The target was molybdopterin synthase subunit MoaD from Chitinophagaceae.

Target sequence: MNIIDGMKTKVLLFGQLAEAAAPEMEIFDVRDTDQLVQEINKRFPALSSMHYRIAVNKNLITENTTITNTTTVALLPAFSGG

Starting minibinder, the first reference: SKELSDEEAEEFLEAAIKKLKEKKNLTDEEEKNLLFAIIKRRRFKQLKLDQKIVKEVFPEGSEEEKEFRKQLANERKKVIKEIEEFKKKLQ

Backbone model:
């Protein structure tokens, strides 16, 4: 079993989310999107009050979703009027 | 009247920021103008990056990609209009 673990999740952020944090970041050792959001909120508390949708491996999700060893996650804001 | 191109909008904001930053003392109105220009430059640059990387988020040609690109385009048009109004105010 390869537990080298540096399980590395690439996160892309758009719009005002990127402005409040960064356009891209790497988060280590999270197993699902709930944990991912917790880590992001620790690093960038401003994001905890913002609304966004999450895409995992190019699929929009509506519930806590497992993150695997090749996962890219995107945080997609609601733009104005939305 | 002609809409600003992306290049014209960026050039205008950069020039406005440079001019205002070079002044020793800004009036309250000039401070508001500087903040506005910095915020819009940041938003505009971020929207351009967003457009380049949408392909990493959605399958190419998907309805989700098309809808998100439409949202980005609409937000970009809104920002351009705000910059145009700002430019008229300074003339």
């Amino acid at each position: 079993m390869n537990i080298i673990d540096g399980m590395k999740t690439k996160v892309l952020l758009f719009g005002q989310l990127a402005e409040a944090a960064a356009p891209e970041m790497e988060i280590f050792d999270v197993r699902d999107t709930d944990q991912l959001v917790q880590e992001i909120n620790k690093r960038f508390p401003a994001l905890s009050s913002m609304h966004y949708r999450i895409a995992v491996n190019k699929n929009l999700i509506t519930e806590n979703t497992t993150i695997t060893n090749t996962t890219t996650v995107a945080l997609l804001p609601a733009f104005s009027g939305g | 009247s002609k809409e600003l191109s992306d290049e014209e909008a960026e050039e205008f904001l950069e020039a406005a920021i440079k001019k205002l930053k070079e002044k020793k003392n800004l009036t309250d109105e000039e401070e508001k103008n500087l903040l506005f220009a910095i915020i819009k430059r940041r938003r505009f640059k971020q929207l351009k990056l967003d457009q380049k990387i949408v392909k990493e988020v959605f399958p190419e040609g998907s309805e989700e990609e098309k809808e998100f690109r439409k949202q980005l385009a609409n937000e970009r048009k809104k920002v351009i209009k705000e910059i145009e109004e700002f430019k008229k105010k300074l003339q």

All structures and outcomes here are computational: a prediction, not an assay, decided each verdict.

Asp50Tyr + Lys78His was expected to weaken the complex greatly. In the reference, Asp50 lay against target Phe14 and hydrogen-bonded to the backbone of target Gly15, while Lys78 hydrogen-bonded to target Ser80. The mutant could not be placed reliably. A bulky tyrosine may fit poorly where a small carboxylate met the backbone.

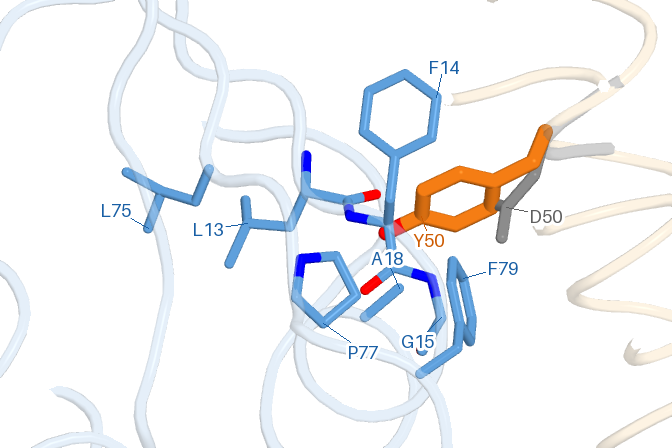
Asp50Tyr laid onto the reference pose near target Phe14 and Gly15, with the old side chain gray, the new one orange and target residues blue. In every panel, a dashed line is a polar contact in that particular model; only those that persist from model to model count as bonds in the text.

Phe68His + Glu75Gly registered as a large predicted regression from the reference. Binder Phe68 had nestled among target Phe14, Leu76 and Phe79, and Glu75 had also touched that last ring. No dependable pose emerged. Histidine is probably too polar for this greasy patch, and glycine both removes a side chain and tends to destabilize a helix.

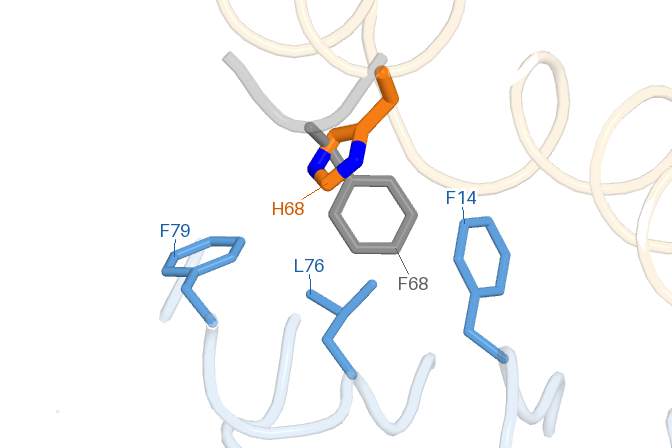
Phe68His beside target Phe14, Leu76 and Phe79.

Carrying Gln46Asn + Lys55Ser, the binder was severely impaired in predicted binding. Gln46 had rested on target Gly15, Ala18 and Glu19, whereas Lys55 only grazed target Lys58. That makes the shorter reach of Asn46 the likelier culprit, although the mutant's placement was uncertain and neither edit was tried alone.

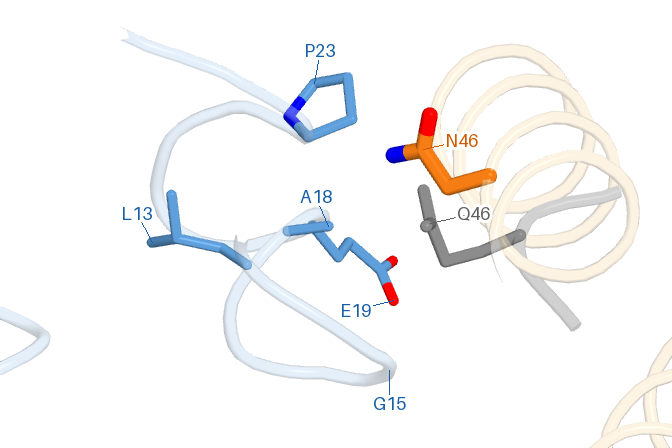
Gln46Asn beside target Gly15, Ala18 and Glu19.

For Arg42Leu + Glu75Arg, the predicted call was sharply reduced binding. Arg42 had leaned on target Glu19, and Glu75 on target Phe79; the new contacts could not be established. Leucine removed a positive charge next to an acidic target residue, and arginine reversed the charge at binder position 75. Either could have been costly.

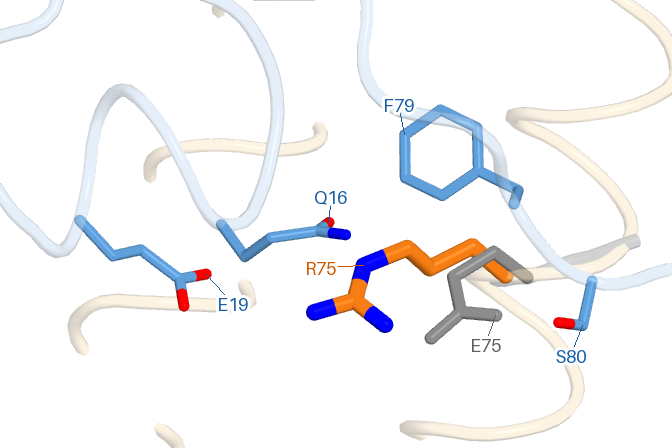
Glu75Arg near target Gln16, Glu19, Phe79 and Ser80.

Asp50Ile + Phe58Leu left the binder's modelled hold far looser, and in a different pose. Ile50 met target Leu12 and Phe14, but its hydrocarbon side chain could not reproduce the hydrogen bond to target Gly15. Where Phe58 had covered target Leu60 and Leu76, Leu58 merely brushed target Arg53 and Leu60. Nonpolar contact apparently did not replace a directional bond that may have helped position the binder.

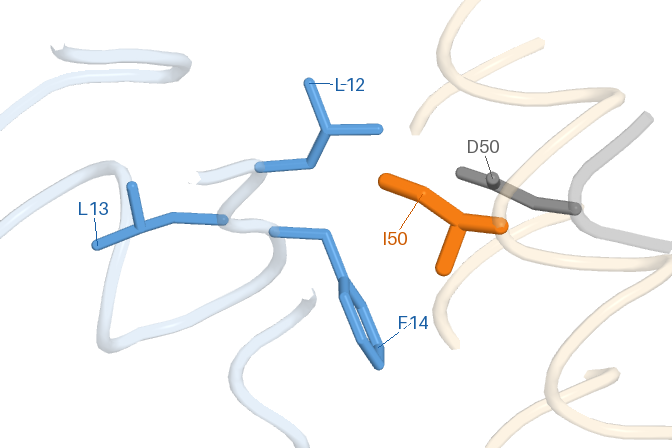
Asp50Ile near target Leu12 and Phe14, with the old binder laid onto the new pose.

Val54Leu + Val57Tyr was expected to make the complex much weaker. Val54 had scarcely reached target Phe14, but Val57 sat against target Phe14, Ala74 and Leu76. Both replacements were larger, so crowding against the target's strands is a reasonable guess, though there was no trustworthy pose to confirm it.

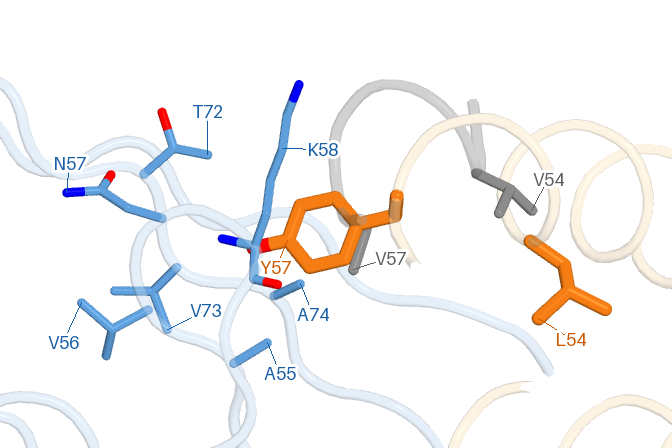
Val54Leu + Val57Tyr near target Ala55, Lys58 and Ala74.

Glu56Asp + Phe58Ile registered as a predicted improvement and became the reference. The shorter Asp56 gave up a salt bridge to target Lys10 and only skimmed target Lys58. In the binder's loop, Ile58 kept contact with target Leu76 but released target Leu60. Elsewhere, binder Phe68 gained target Pro77, and binder Val57 lost target Leu76. The smaller side chains may have let the binder settle differently, but the contacts do not clearly explain the gain or assign it to either edit.

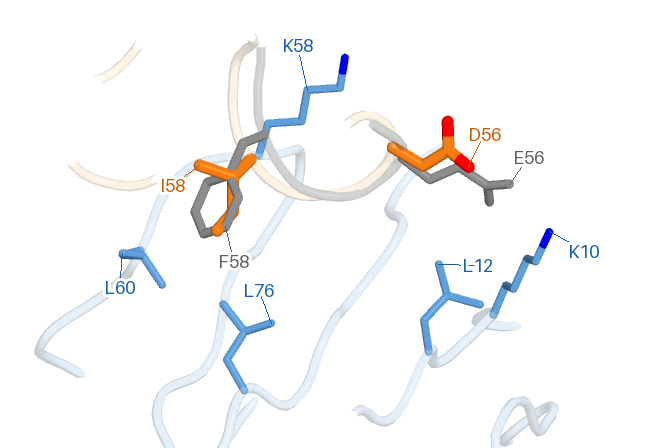
Glu56Asp + Phe58Ile near target Lys10, Lys58, Leu60 and Leu76.

With Arg43Lys + Gln46Asn, the binder was predicted to bind far less well than the new reference, and its position was unresolved. Arg43 had formed a salt bridge with target Glu19, alongside Gln46 on target Gly15, Ala18 and Glu19. These edits look conservative, but both alter reach and hydrogen-bond geometry. Asn46 had now appeared in two poor mutants, which cast suspicion on it without isolating it.

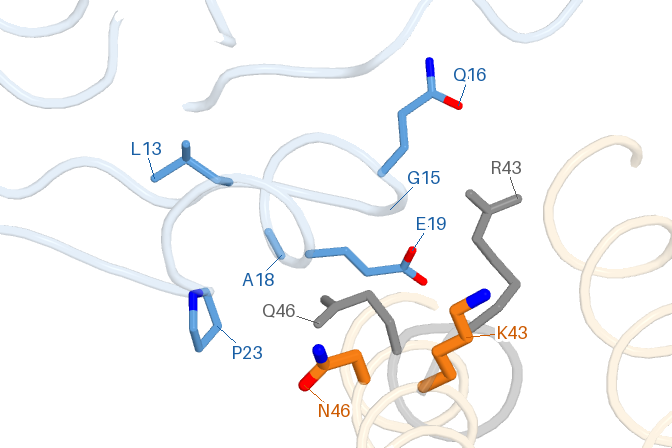
Arg43Lys + Gln46Asn near target Gly15, Gln16, Ala18 and Glu19.

Next came Val57Trp + Phe68Tyr, and the predicted call was greatly reduced binding. Val57 had fitted against target Leu12, Phe14 and Ala74, and Phe68 against target Phe14, Leu76, Pro77 and Phe79. The mutant had no convincing pose. As with tyrosine earlier, a large ring at binder position 57 may have been too much, though the hydroxyl added at 68 could also have hurt.

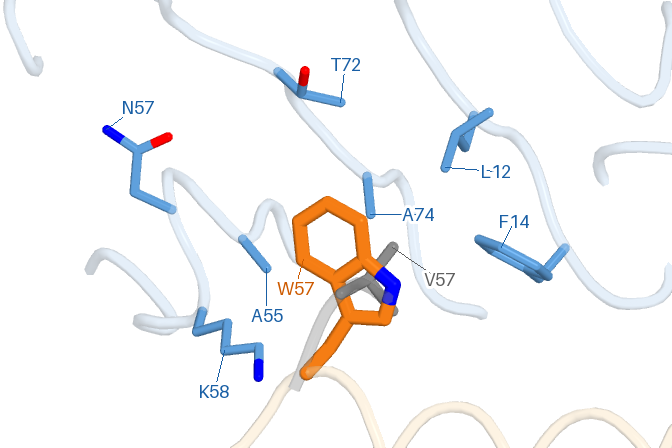
Val57Trp beside target Leu12, Phe14 and Ala74.

Arg42Glu + Arg43Asn left the computed grip much looser, with no reliable arrangement of the two chains. Both arginines had contacted target Glu19, Arg43 through a salt bridge. The edits removed both positive charges and put an acid near that glutamate, plausibly turning attraction into repulsion.

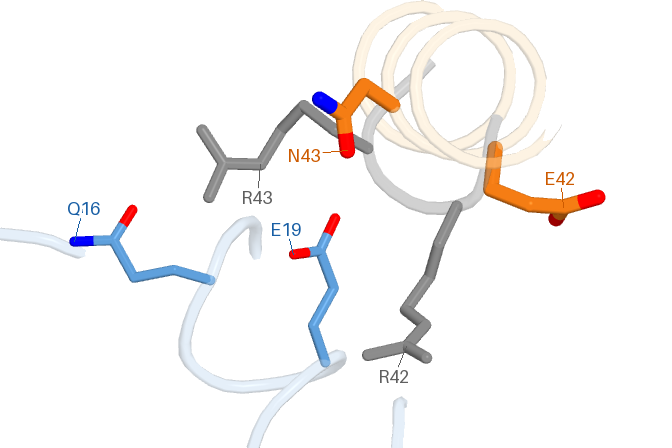
Arg42Glu + Arg43Asn near target Gln16 and Glu19.

Phe68Tyr + Gln71Tyr was expected to weaken the complex severely. Tyr68 kept the same target neighbours as phenylalanine. Tyr71 pressed on target Phe79, which Gln71 had only brushed, and binder Glu67 reached that ring too. However, binder Leu47, Leu72 and Glu75 all lost it. New contacts may thus have displaced better ones, or the Tyr68 hydroxyl may have been unwelcome in nonpolar surroundings.

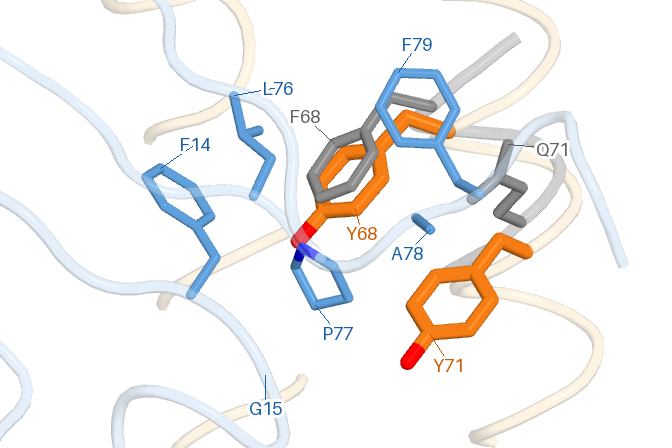
Phe68Tyr + Gln71Tyr near target Phe14, Leu76, Pro77 and Phe79.

Asp50Ala + Gln71Trp came out as a major predicted step back from the reference. Alanine could not supply the side-chain hydrogen bond from Asp50 to target Gly15. Tryptophan added bulk where Gln71 had lightly touched target Pro77, Ala78 and Phe79. Without a credible pose, lost bonding and crowding both remained possible causes.

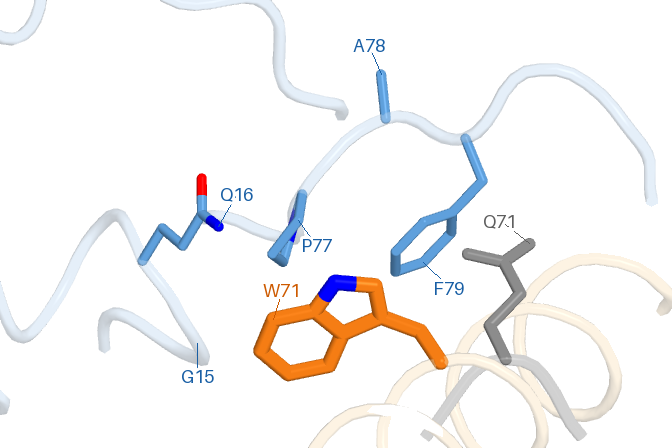
Gln71Trp near target Pro77, Ala78 and Phe79.

Carrying Gln46Arg + Leu72Phe, the binder was impaired in predicted binding, though less drastically. Gln46 had fitted against target Gly15, Ala18 and Glu19, whereas Arg46 made only glancing contact with target Leu13, Ala18 and Pro23. Phe72 kept target Phe79 and added target Phe14 and Pro77. Among other shifts, binder Val54 gained target Phe14, but binder Arg42 lost target Glu19 and binder Leu47 lost target Phe79. The added packing apparently did not offset the disruption.

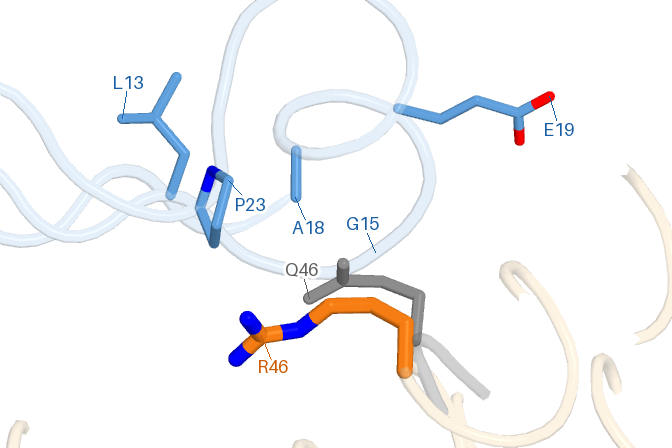
Gln46Arg near target Leu13, Gly15, Ala18, Glu19 and Pro23.

For Gln46Arg + Asp50Asn, the prediction was a steep loss of binding, with no settled pose. Both original residues had engaged target Gly15, Gln46 by packing and Asp50 by a hydrogen bond. Asparagine resembles aspartate in size but lacks its charge, so it may accept that bond less well. Arg46, already present in a poorer mutant, could share the blame.

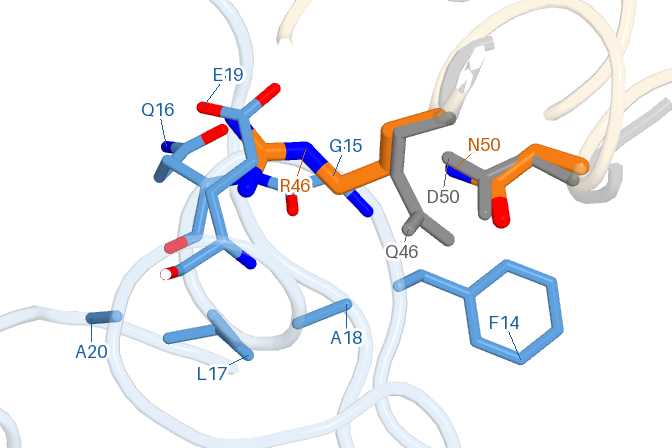
Gln46Arg + Asp50Asn laid onto the reference pose near target Phe14, Gly15, Ala18 and Glu19.

Asp50Glu + Pro59Glu left the modelled hold far looser. Glu50 preserved the contact with target Phe14 and the bond to target Gly15, while Glu59 replaced proline's packing against target Lys58 with a hydrogen bond between backbones. Yet binder Arg42 and Arg43 no longer rested on target Glu19, and binder Gln46 left target Gly15. The longer acid may have nudged the helix away, or losing proline may have made the loop too flexible.

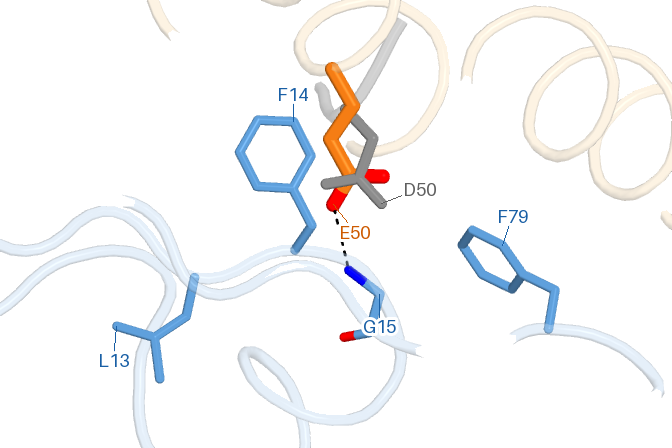
Asp50Glu beside target Phe14 and Gly15.

Asp50Ala + Lys55Pro was expected to give a much weaker complex, and its geometry stayed uncertain. Alanine again removed the group that bonded to target Gly15. Lys55 had hardly touched target Lys58, but proline lacks the backbone hydrogen a helix needs, so it could do harm even at a peripheral position.

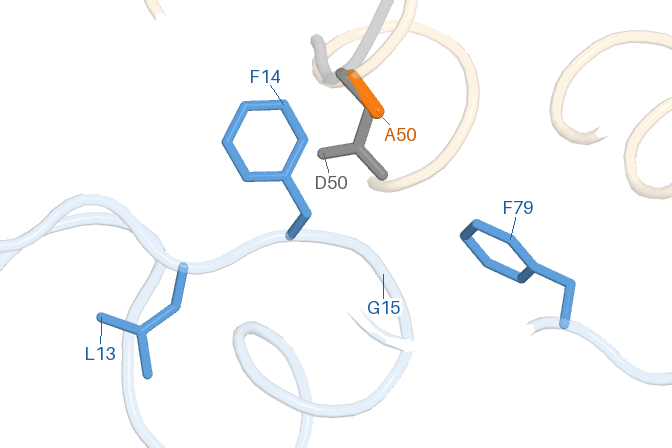
Asp50Ala laid onto the reference pose near target Phe14 and Gly15.

Arg43Tyr + Ile53Leu came out as a predicted improvement, and both edits joined the reference. Tyr43 gave up the salt bridge to target Glu19 but spread across target Gly15, Gln16 and Glu19, and binder Arg42 took over the bridge. Binder Gln46 lost contact with that glutamate, while Leu53 lay on target Phe14 as isoleucine had. Broader coverage with the charge pair preserved is an appealing explanation, although a better fit of leucine could have contributed.

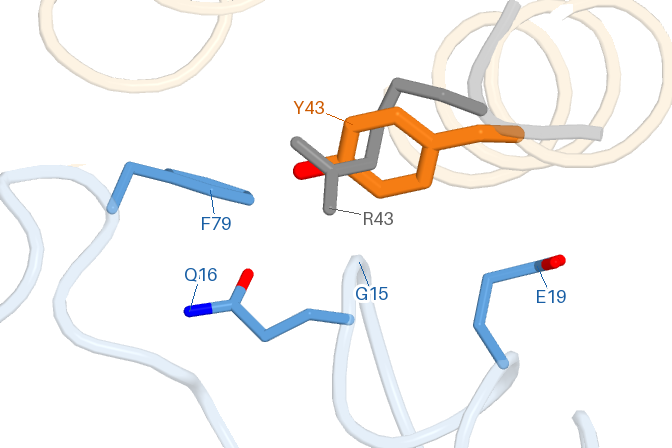
Arg43Tyr beside target Gly15, Gln16 and Glu19.

Carrying Asp56Glu + Phe86Leu, the binder was essentially unchanged in predicted binding, so the reference stood. Either acid at position 56 only grazed target Lys58, and neither residue at 86 made steady contact with the target. This tolerance hints that Phe58Ile mattered more than Glu56Asp in their earlier pairing, though the surrounding sequence had since changed.

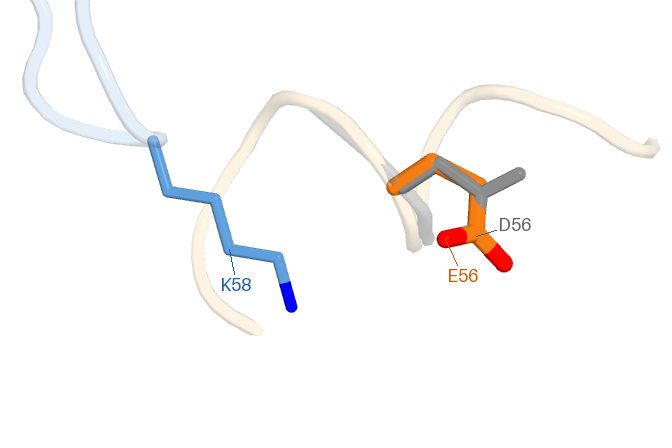
Asp56Glu near target Lys58.

The best design overall carried Arg43Tyr + Ile53Leu + Glu56Asp + Phe58Ile. It was predicted to bind far better than the start, with a confidently modelled interface.

Final sequence: SKELSDEEAEEFLEAAIKKLKEKKNLTDEEEKNLLFAIIKRRYFKQLKLDQKLVKDVIPEGSEEEKEFRKQLANERKKVIKEIEEFKKKLQ

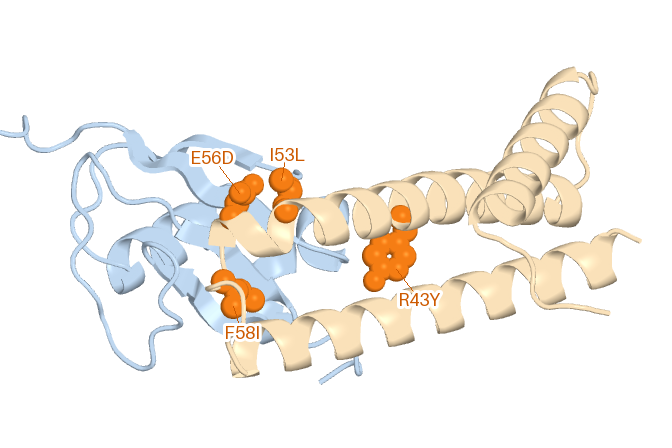
The whole final complex, with the target pale blue, the binder pale orange and the side chains that differ from the start as orange spheres.

Against this target, the predictions favor a close-fitting hydrophobic surface bordered by well-placed polar groups. In the best design, binder Leu53 and Val57 covered target Phe14, binder Ile58 met target Leu76, and binder Leu47, Leu72 and Glu75 gathered around target Phe79, with binder Phe68 spanning these sites. Beside them, the predictions favor a short acid, Asp50, bonding to the backbone of target Gly15, with Gln46 against target Gly15 and Ala18. They also favor Tyr43 along the target's helix and a positive Arg42 paired with target Glu19.

Because edits came in pairs, the warnings are inferences. The predictions disfavor replacing binder Asp50, even with glutamate or asparagine, and shortening or lengthening Gln46. They also argue against large rings at binder positions 57 and 71, more polar rings at 68, proline within the contact helix, and leaving target Glu19 without a positive partner.